Changing side chains on a minibinder for VapC

The starting design is a 63-residue minibinder that lays its strands and loops against a largely helical surface of the bacterial ribonuclease VapC. The structures and binding effects described here, however plausible, are computed rather than measured.

Target sequence: MILVDTSVWVLILRDKTGDVTAAFRERIGSESVVLSRFNQLELLQGARDISEWRQLDEYLATQVYLEASAETWRNAARIYFDLRREGITVGSPVDCCLAQIAIESGALLLHFDRDFQKIARVRRLDEEYFSPAFSS

Starting binder sequence: KKYNVLITEYPKGASKKSKALPFPGVYHLSEEELSKYDLTRNENGSATLIDDKDVYTIYLFEV

Modelled complex:
């Protein structure tokens, strides 16, 4: 199962050539696509107008979500704390939450945000950088 | 115009090489490509597609 980060969804929704959507379909293959509620929040808040909001809201309502557990918040905070102790800064605590959800679920995290590669330095995170120029 | 199209369901009986819309997932389609299908636009801007006996909703994001 593949947890697809907001950074990849944004590439898909703004794809002007079809290269991103084709690369995504090929990479996903027959794997299950899942999201987190943070991805739902981030995608909806980025809607350009009410028409896009309504369609995106309906589409996202059909998706499968990995939910935070009671322990997710504390463990995600510890990821951020451990990174800072190593002199590593990530731009958003949401990235630590998403990484923790992926770890707890055993999901592959597919992203276009190198902050997840930084998180992988302090946690066993199964993460993959999605680059349409380098993916097949 | 071109659209990024999101489809949530696999049409029953369709193959990956079918002339129907592609399998569930994400696609990049022109208005000309979309016009080949029996589409009815919905109030929210999505479309209802009828393919043989199957009816599903597709979500259209203009680029």
């Amino acid at each position: 199962m593949i947890l697809v980060d907001t950074s990849v969804w944004v590439l898909i929704l703004r794809d002007k050539t079809g290269d991103v959507t084709a690369a995504f379909r090929e990479r996903i293959g027959s794997e299950s696509v899942v999201l987190s509620r943070f991805n739902q929040l981030e995608l909806l808040q980025g809607a350009r107008d009410i028409s896009e909001w309504r369609q995106l809201d309906e589409y996202l309502a059909t998706q499968v979500y990995l939910e935070a557990s009671a322990e997710t918040w504390r463990n995600a905070a510890r990821i951020y704390f451990d990174l800072r102790r190593e002199g590593i800064t990530v731009g958003s605590p949401v990235d630590c939450c998403l990484a923790q959800i992926a770890i707890e679920s055993g999901a592959l995290l597919l992203h276009f945000d190198r902050d997840f590669q930084k998180i992988a330095r302090v946690r066993r995170l199964d993460e993959e950088y999605f680059s349409p120029a380098f993916s097949s | 115009k071109k659209y990024n199209v999101l489809i949530t369901e696999y049409p029953k009986g369709a193959s990956k090489k079918s002339k129907a819309l592609p399998f569930p997932g994400v696609y990049h389609l022109s208005e000309e490509e979309l016009s080949k299908y029996d589409l009815t636009r919905n109030e929210n801007g999505s479309a209802t597609l009828i393919d043989d006996k199957d009816v599903y909703t597709i979500y259209l994001f203009e680029v």

On one side, binder N4 and H28 hydrogen-bond to the target's backbone around D15, while binder V26 nestles against target I12, T21 and F24. On the other, binder Y59 and F61 lie along the target helix that carries Q55. This design is the first baseline, and every change is made in the binder.

The first design combines Y27→N in strand 2 with G45→Q in strand 4, and is predicted to bind worse. The tyrosine rests against target R25, which the shorter asparagine only grazes. The glutamine adds hydrogen bonds to target S51 and Q55, but these apparently do not offset the packing lost here and in strand 1.

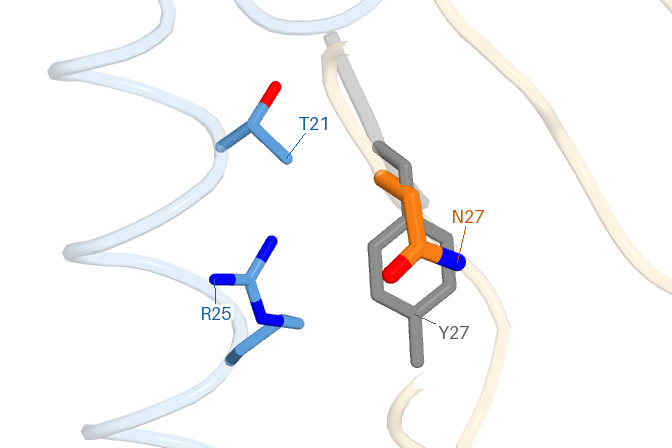
Y27→N beside target T21 and R25, with the old side chain in gray, the new one in orange and target residues in blue. Each close-up shows one of several predicted models, with close polar atoms joined by dashes; a bond that most other predictions lack is treated as absent in the text.

V26→A with Y59→R is predicted to weaken binding greatly. The loop valine covers a mostly nonpolar patch, and the strand 5 tyrosine lies across target Q55, E58 and Y59. Alanine may leave a gap, and arginine replaces a ring with a flexible charge, but the design has no reliable bound structure to confirm either idea.

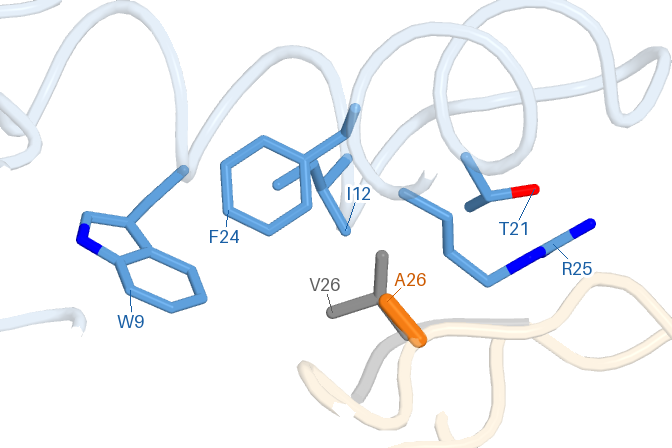
V26→A among target W9, I12, T21, F24 and R25.

With the loop changes V26→H and N44→W, the binder is predicted to bind far worse. Histidine brings polar atoms to the valine's patch, and tryptophan replaces an amide that hydrogen-bonds to target E58. Either could hurt, and where the new side chains sit is uncertain.

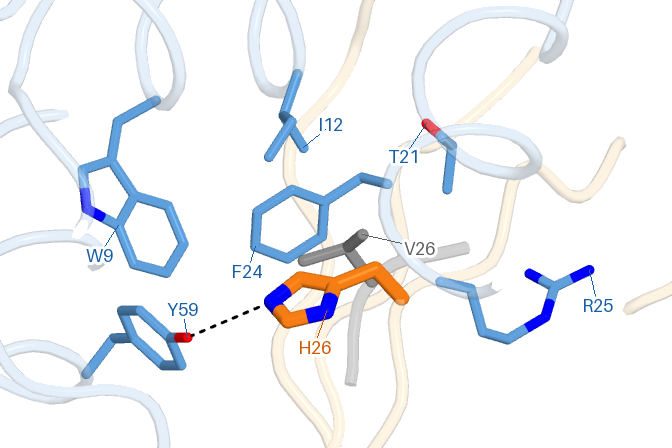
V26→H with target I12, T21, F24 and their neighbors.

Pairing H28→E with Y59→F is predicted to weaken binding sharply. In the baseline, the strand 2 histidine lies along the target loop from D15 to G18. Glutamate cannot donate a hydrogen bond to that backbone, whereas the phenylalanine change removes only a hydroxyl. The glutamate is thus the likelier cause, though no dependable complex emerges.

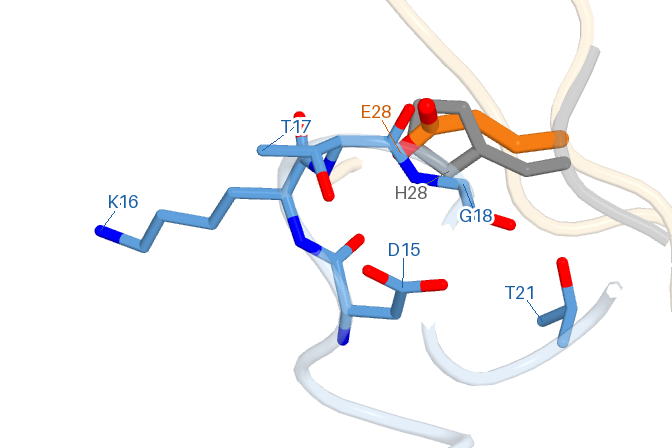
H28→E laid onto the baseline pose, near target D15 to G18 and T21.

The design with Y59→D and E62→Y, both in strand 5, is predicted to bind much worse. Its placement is unresolved, but aspartate would give up aromatic packing and put a negative charge near target E58. Binder E62 holds target R48 through its backbone, so the role of its side chain is less clear.

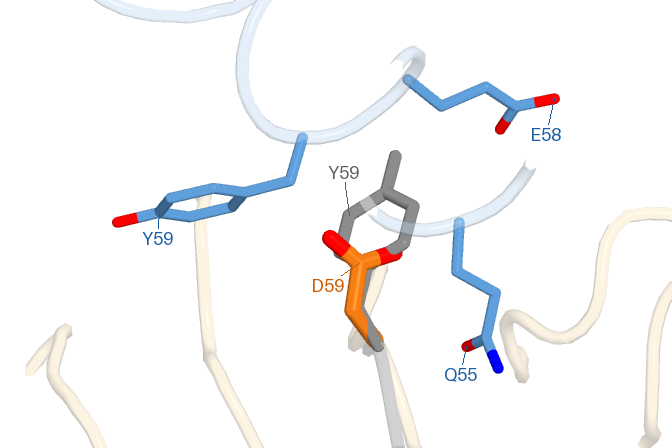
Y59→D superimposed on the baseline pose, with target Q55, E58 and Y59.

Together, S46→Y and Y59→K are predicted to weaken binding severely. Both original residues press against target Q55, and the strand 4 serine also bonds to it through its backbone. The new contacts cannot be established; the added ring might crowd the helix, and lysine might cover it poorly.

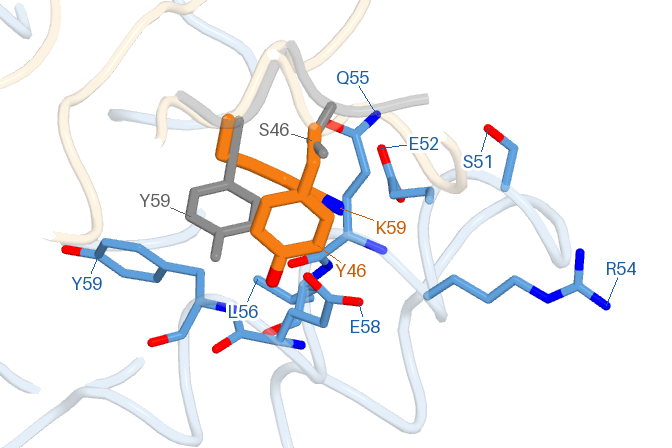
S46→Y and Y59→K laid onto the baseline pose, near target residues including Q55, E58 and Y59.

Y27→W with N44→Q leaves predicted binding about the same. Tryptophan leans on target R25 as tyrosine does, consistent with arginine's liking for aromatic faces. Glutamine loses the hydrogen bond to target E58, so that bond is either minor or compensated. Neither change is kept.

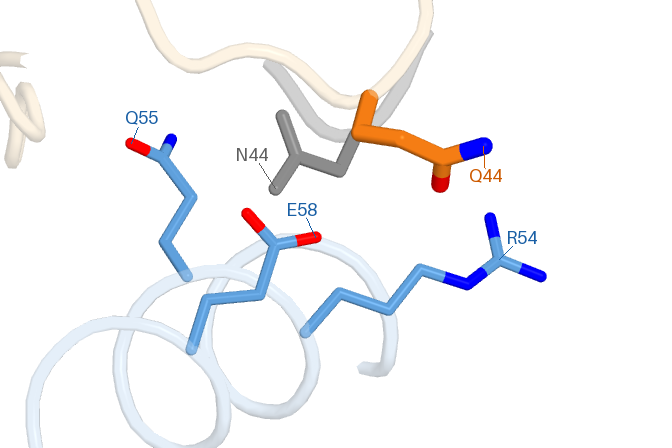
N44→Q beside target R54, Q55 and E58.

A binder carrying H28→K and I58→V is predicted to bind far worse. The strand 5 isoleucine only brushes target Q55, while the histidine fits closely against the target's D15 loop. That casts suspicion on the lysine, although there is no trustworthy pose to inspect.

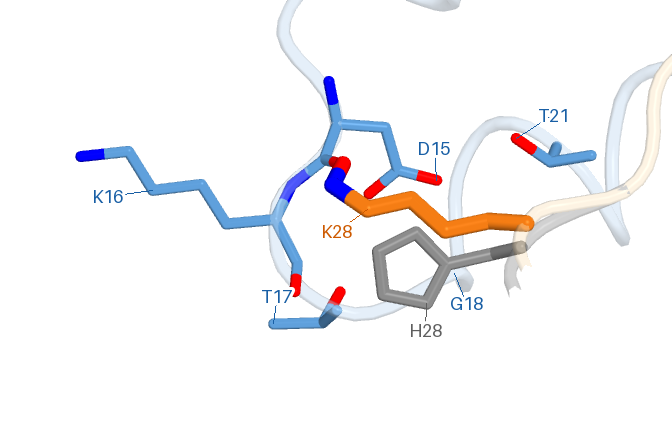
H28→K with target D15 to G18 and T21.

V26→L and Y59→L are jointly predicted to weaken binding by a wide margin. Both positions stay hydrophobic, so shape may matter: leucine reaches farther than valine and lacks tyrosine's flat face. The binder finds no convincing position, and the two effects cannot be separated.

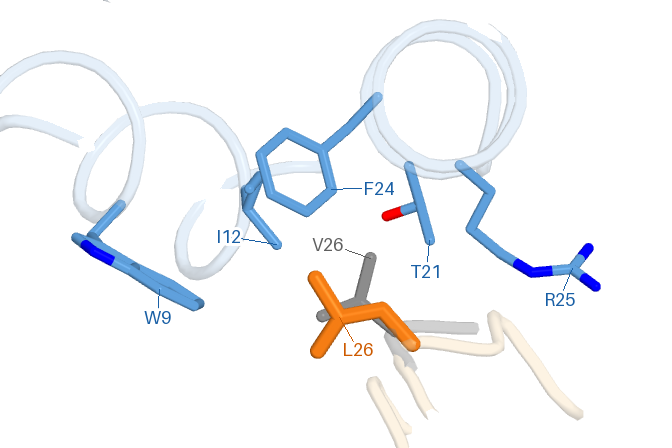
V26→L among target W9, I12, T21, F24 and R25.

On its own, F61→W is predicted to weaken binding greatly. The strand 5 phenylalanine sits between target L13, E52, Q55 and L56. A larger ring may not fit there, though the resulting complex is too uncertain to show it.

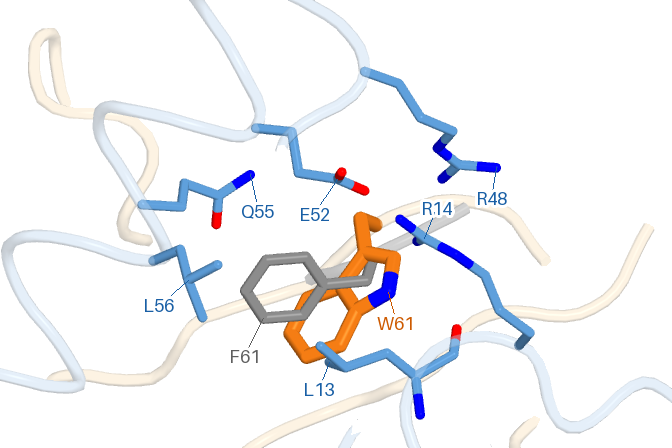
F61→W laid onto the baseline pose, with target L13, E52, Q55, L56 and nearby residues.

The loop change P22→K is predicted to strengthen binding. Neither proline nor lysine makes a lasting contact with the target, so contacts do not explain the gain. Replacing a rigid proline might let the loop settle more comfortably. This design becomes the baseline.

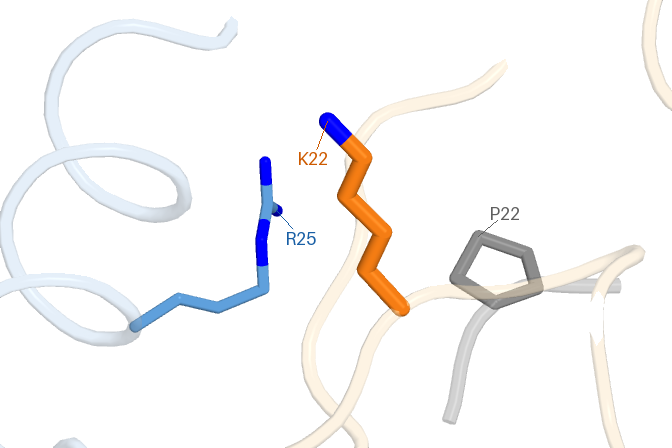
P22→K shown with target R25.

Adding T8→H and H28→N to that baseline is predicted to weaken binding greatly. In strand 1, the new histidine keeps contact with target T62 and adds a hydrogen bond to it. The asparagine bonds to the target backbone but no longer lies against target K16 and T17, and binder N4 loses its hold on target D15.

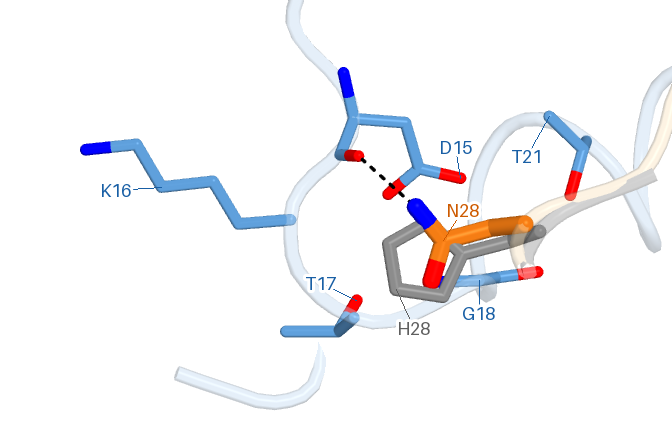
H28→N in the paired design, beside target D15 to G18 and T21.

With H28→N alone, the design is predicted to bind worse than the baseline. The hydrogen bond to target D15 survives, but packing against target K16 and T17 disappears. This suggests that histidine serves both as a hydrogen-bond donor and as a ring that covers the loop.

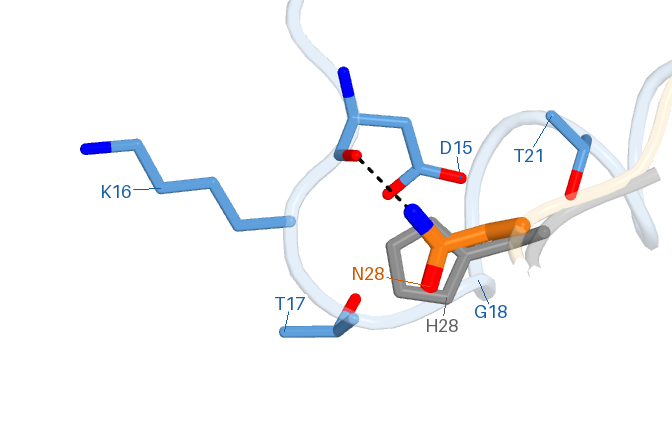
H28→N as a single change, beside target D15 to G18 and T21.

The combination of Y27→T and Y59→V is predicted to weaken binding. Threonine trades packing against target R25 for a hydrogen bond. Valine still touches target Q55, E58 and Y59, but cannot make the hydrogen bond that tyrosine offers target E58 in this baseline. Both smaller side chains probably bury less surface.

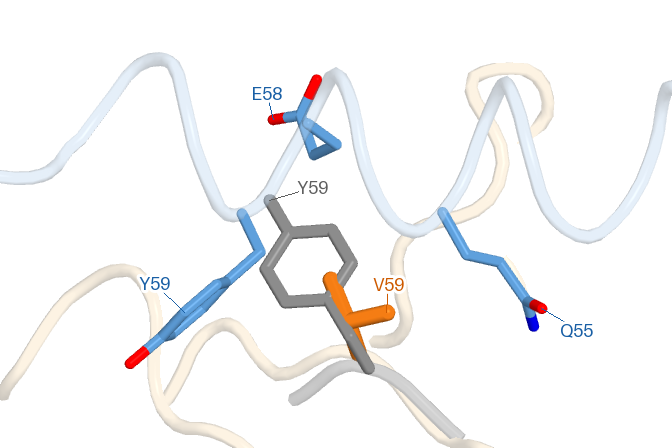
Y59→V with target Q55, E58 and Y59.

F61→W, now in the presence of binder K22, gives a design predicted to bind worse. Tryptophan reaches target L13, Q55 and L56 but loses target E52, and the backbone of binder S46 lets go of target Q55. The site seems to admit the larger ring only at some cost to its surroundings.

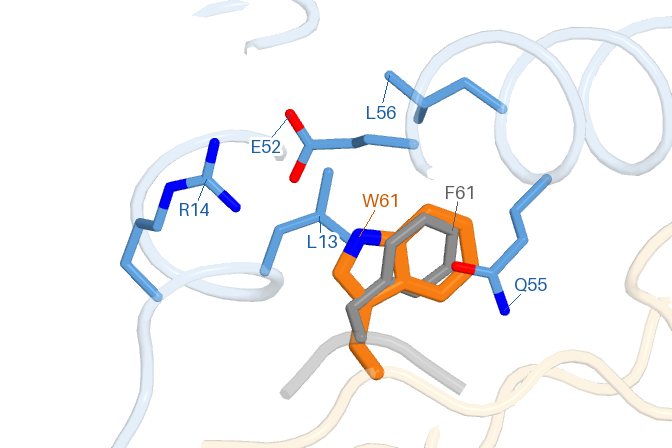
F61→W among target L13, R14, E52, Q55 and L56.

T8→H with T57→I is predicted to strengthen binding greatly. Histidine rests on target T62 as threonine does, and binder position 57, in strand 5, has no persistent target contact before or after. The new interactions arise in a loop: binder K16 forms a salt bridge with target E58, while binder K19 bonds to the backbone of target A61 and lies against target T62. Isoleucine suits strands and may steady the fold, but neither change can be credited alone. Both join K22 in the baseline.

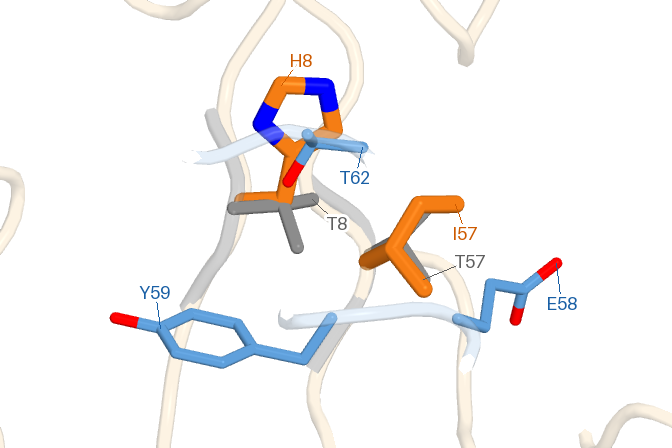
T8→H and T57→I with target E58, Y59 and T62.

In the binder's lysine-rich loop, S18→I is predicted to weaken binding sharply. Serine only skims target T62, and isoleucine makes no stable contact. Yet the neighboring lysines lose the salt bridge to target E58 and the hydrogen bond to target A61. A bulky, branched residue probably reshapes the loop, and new packing by binder P24 and N44 does not appear to compensate.

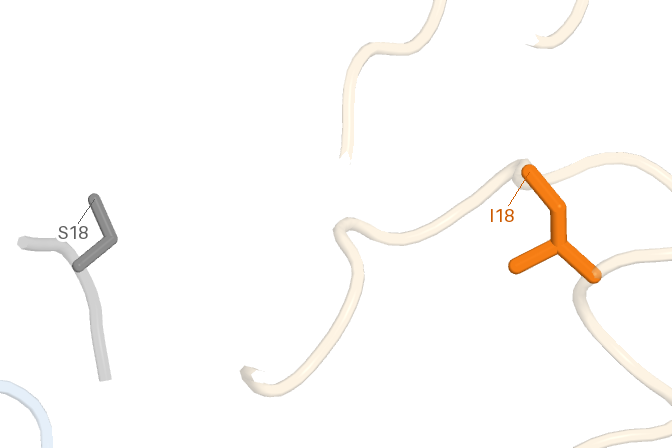
S18→I with the old binder laid onto the new pose and no target residue close enough to draw.

The best design overall carries T8→H, P22→K and T57→I. It is predicted to bind far better than the start, and its interface is modelled with confidence.

Final binder sequence: KKYNVLIHEYPKGASKKSKALKFPGVYHLSEEELSKYDLTRNENGSATLIDDKDVYIIYLFEV

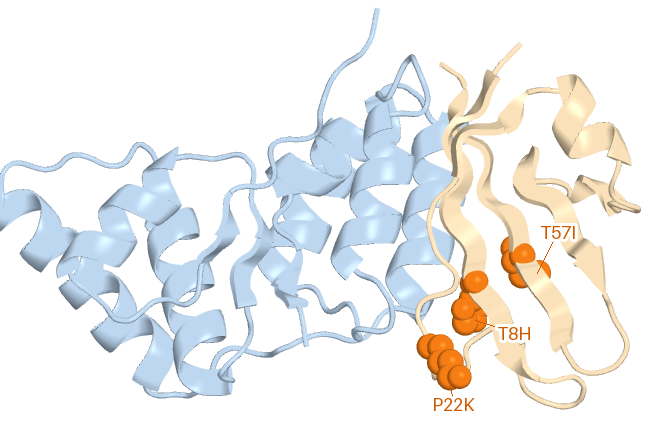
The whole final complex, with the target in pale blue, the binder in pale orange and side chains that differ from the start as orange spheres.

For this surface of VapC, the predictions favor a binder that pairs backbone hydrogen bonds with closely fitted packing. Binder N4 and H28 supply donors around target D15, with histidine preferred over asparagine at position 28. Binder V26 offers a compact nonpolar group to target I12 and F24, and an aromatic residue at binder position 27 covers target R25. Along the target's Q55 helix, binder F61 is favored over tryptophan, and binder Y59 provides both a ring and a hydroxyl. The preferences at binder positions 26, 27 and 59 are less certain because they rest on paired changes.

The predictions also favor binder K22, and H8 together with I57, in a design whose K16 and K19 reach target E58 and the backbone near target A61. They argue against enlarging binder F61, giving up the rings at binder positions 28 and 59, or replacing the small serine in the lysine-rich loop with a bulky hydrophobic residue.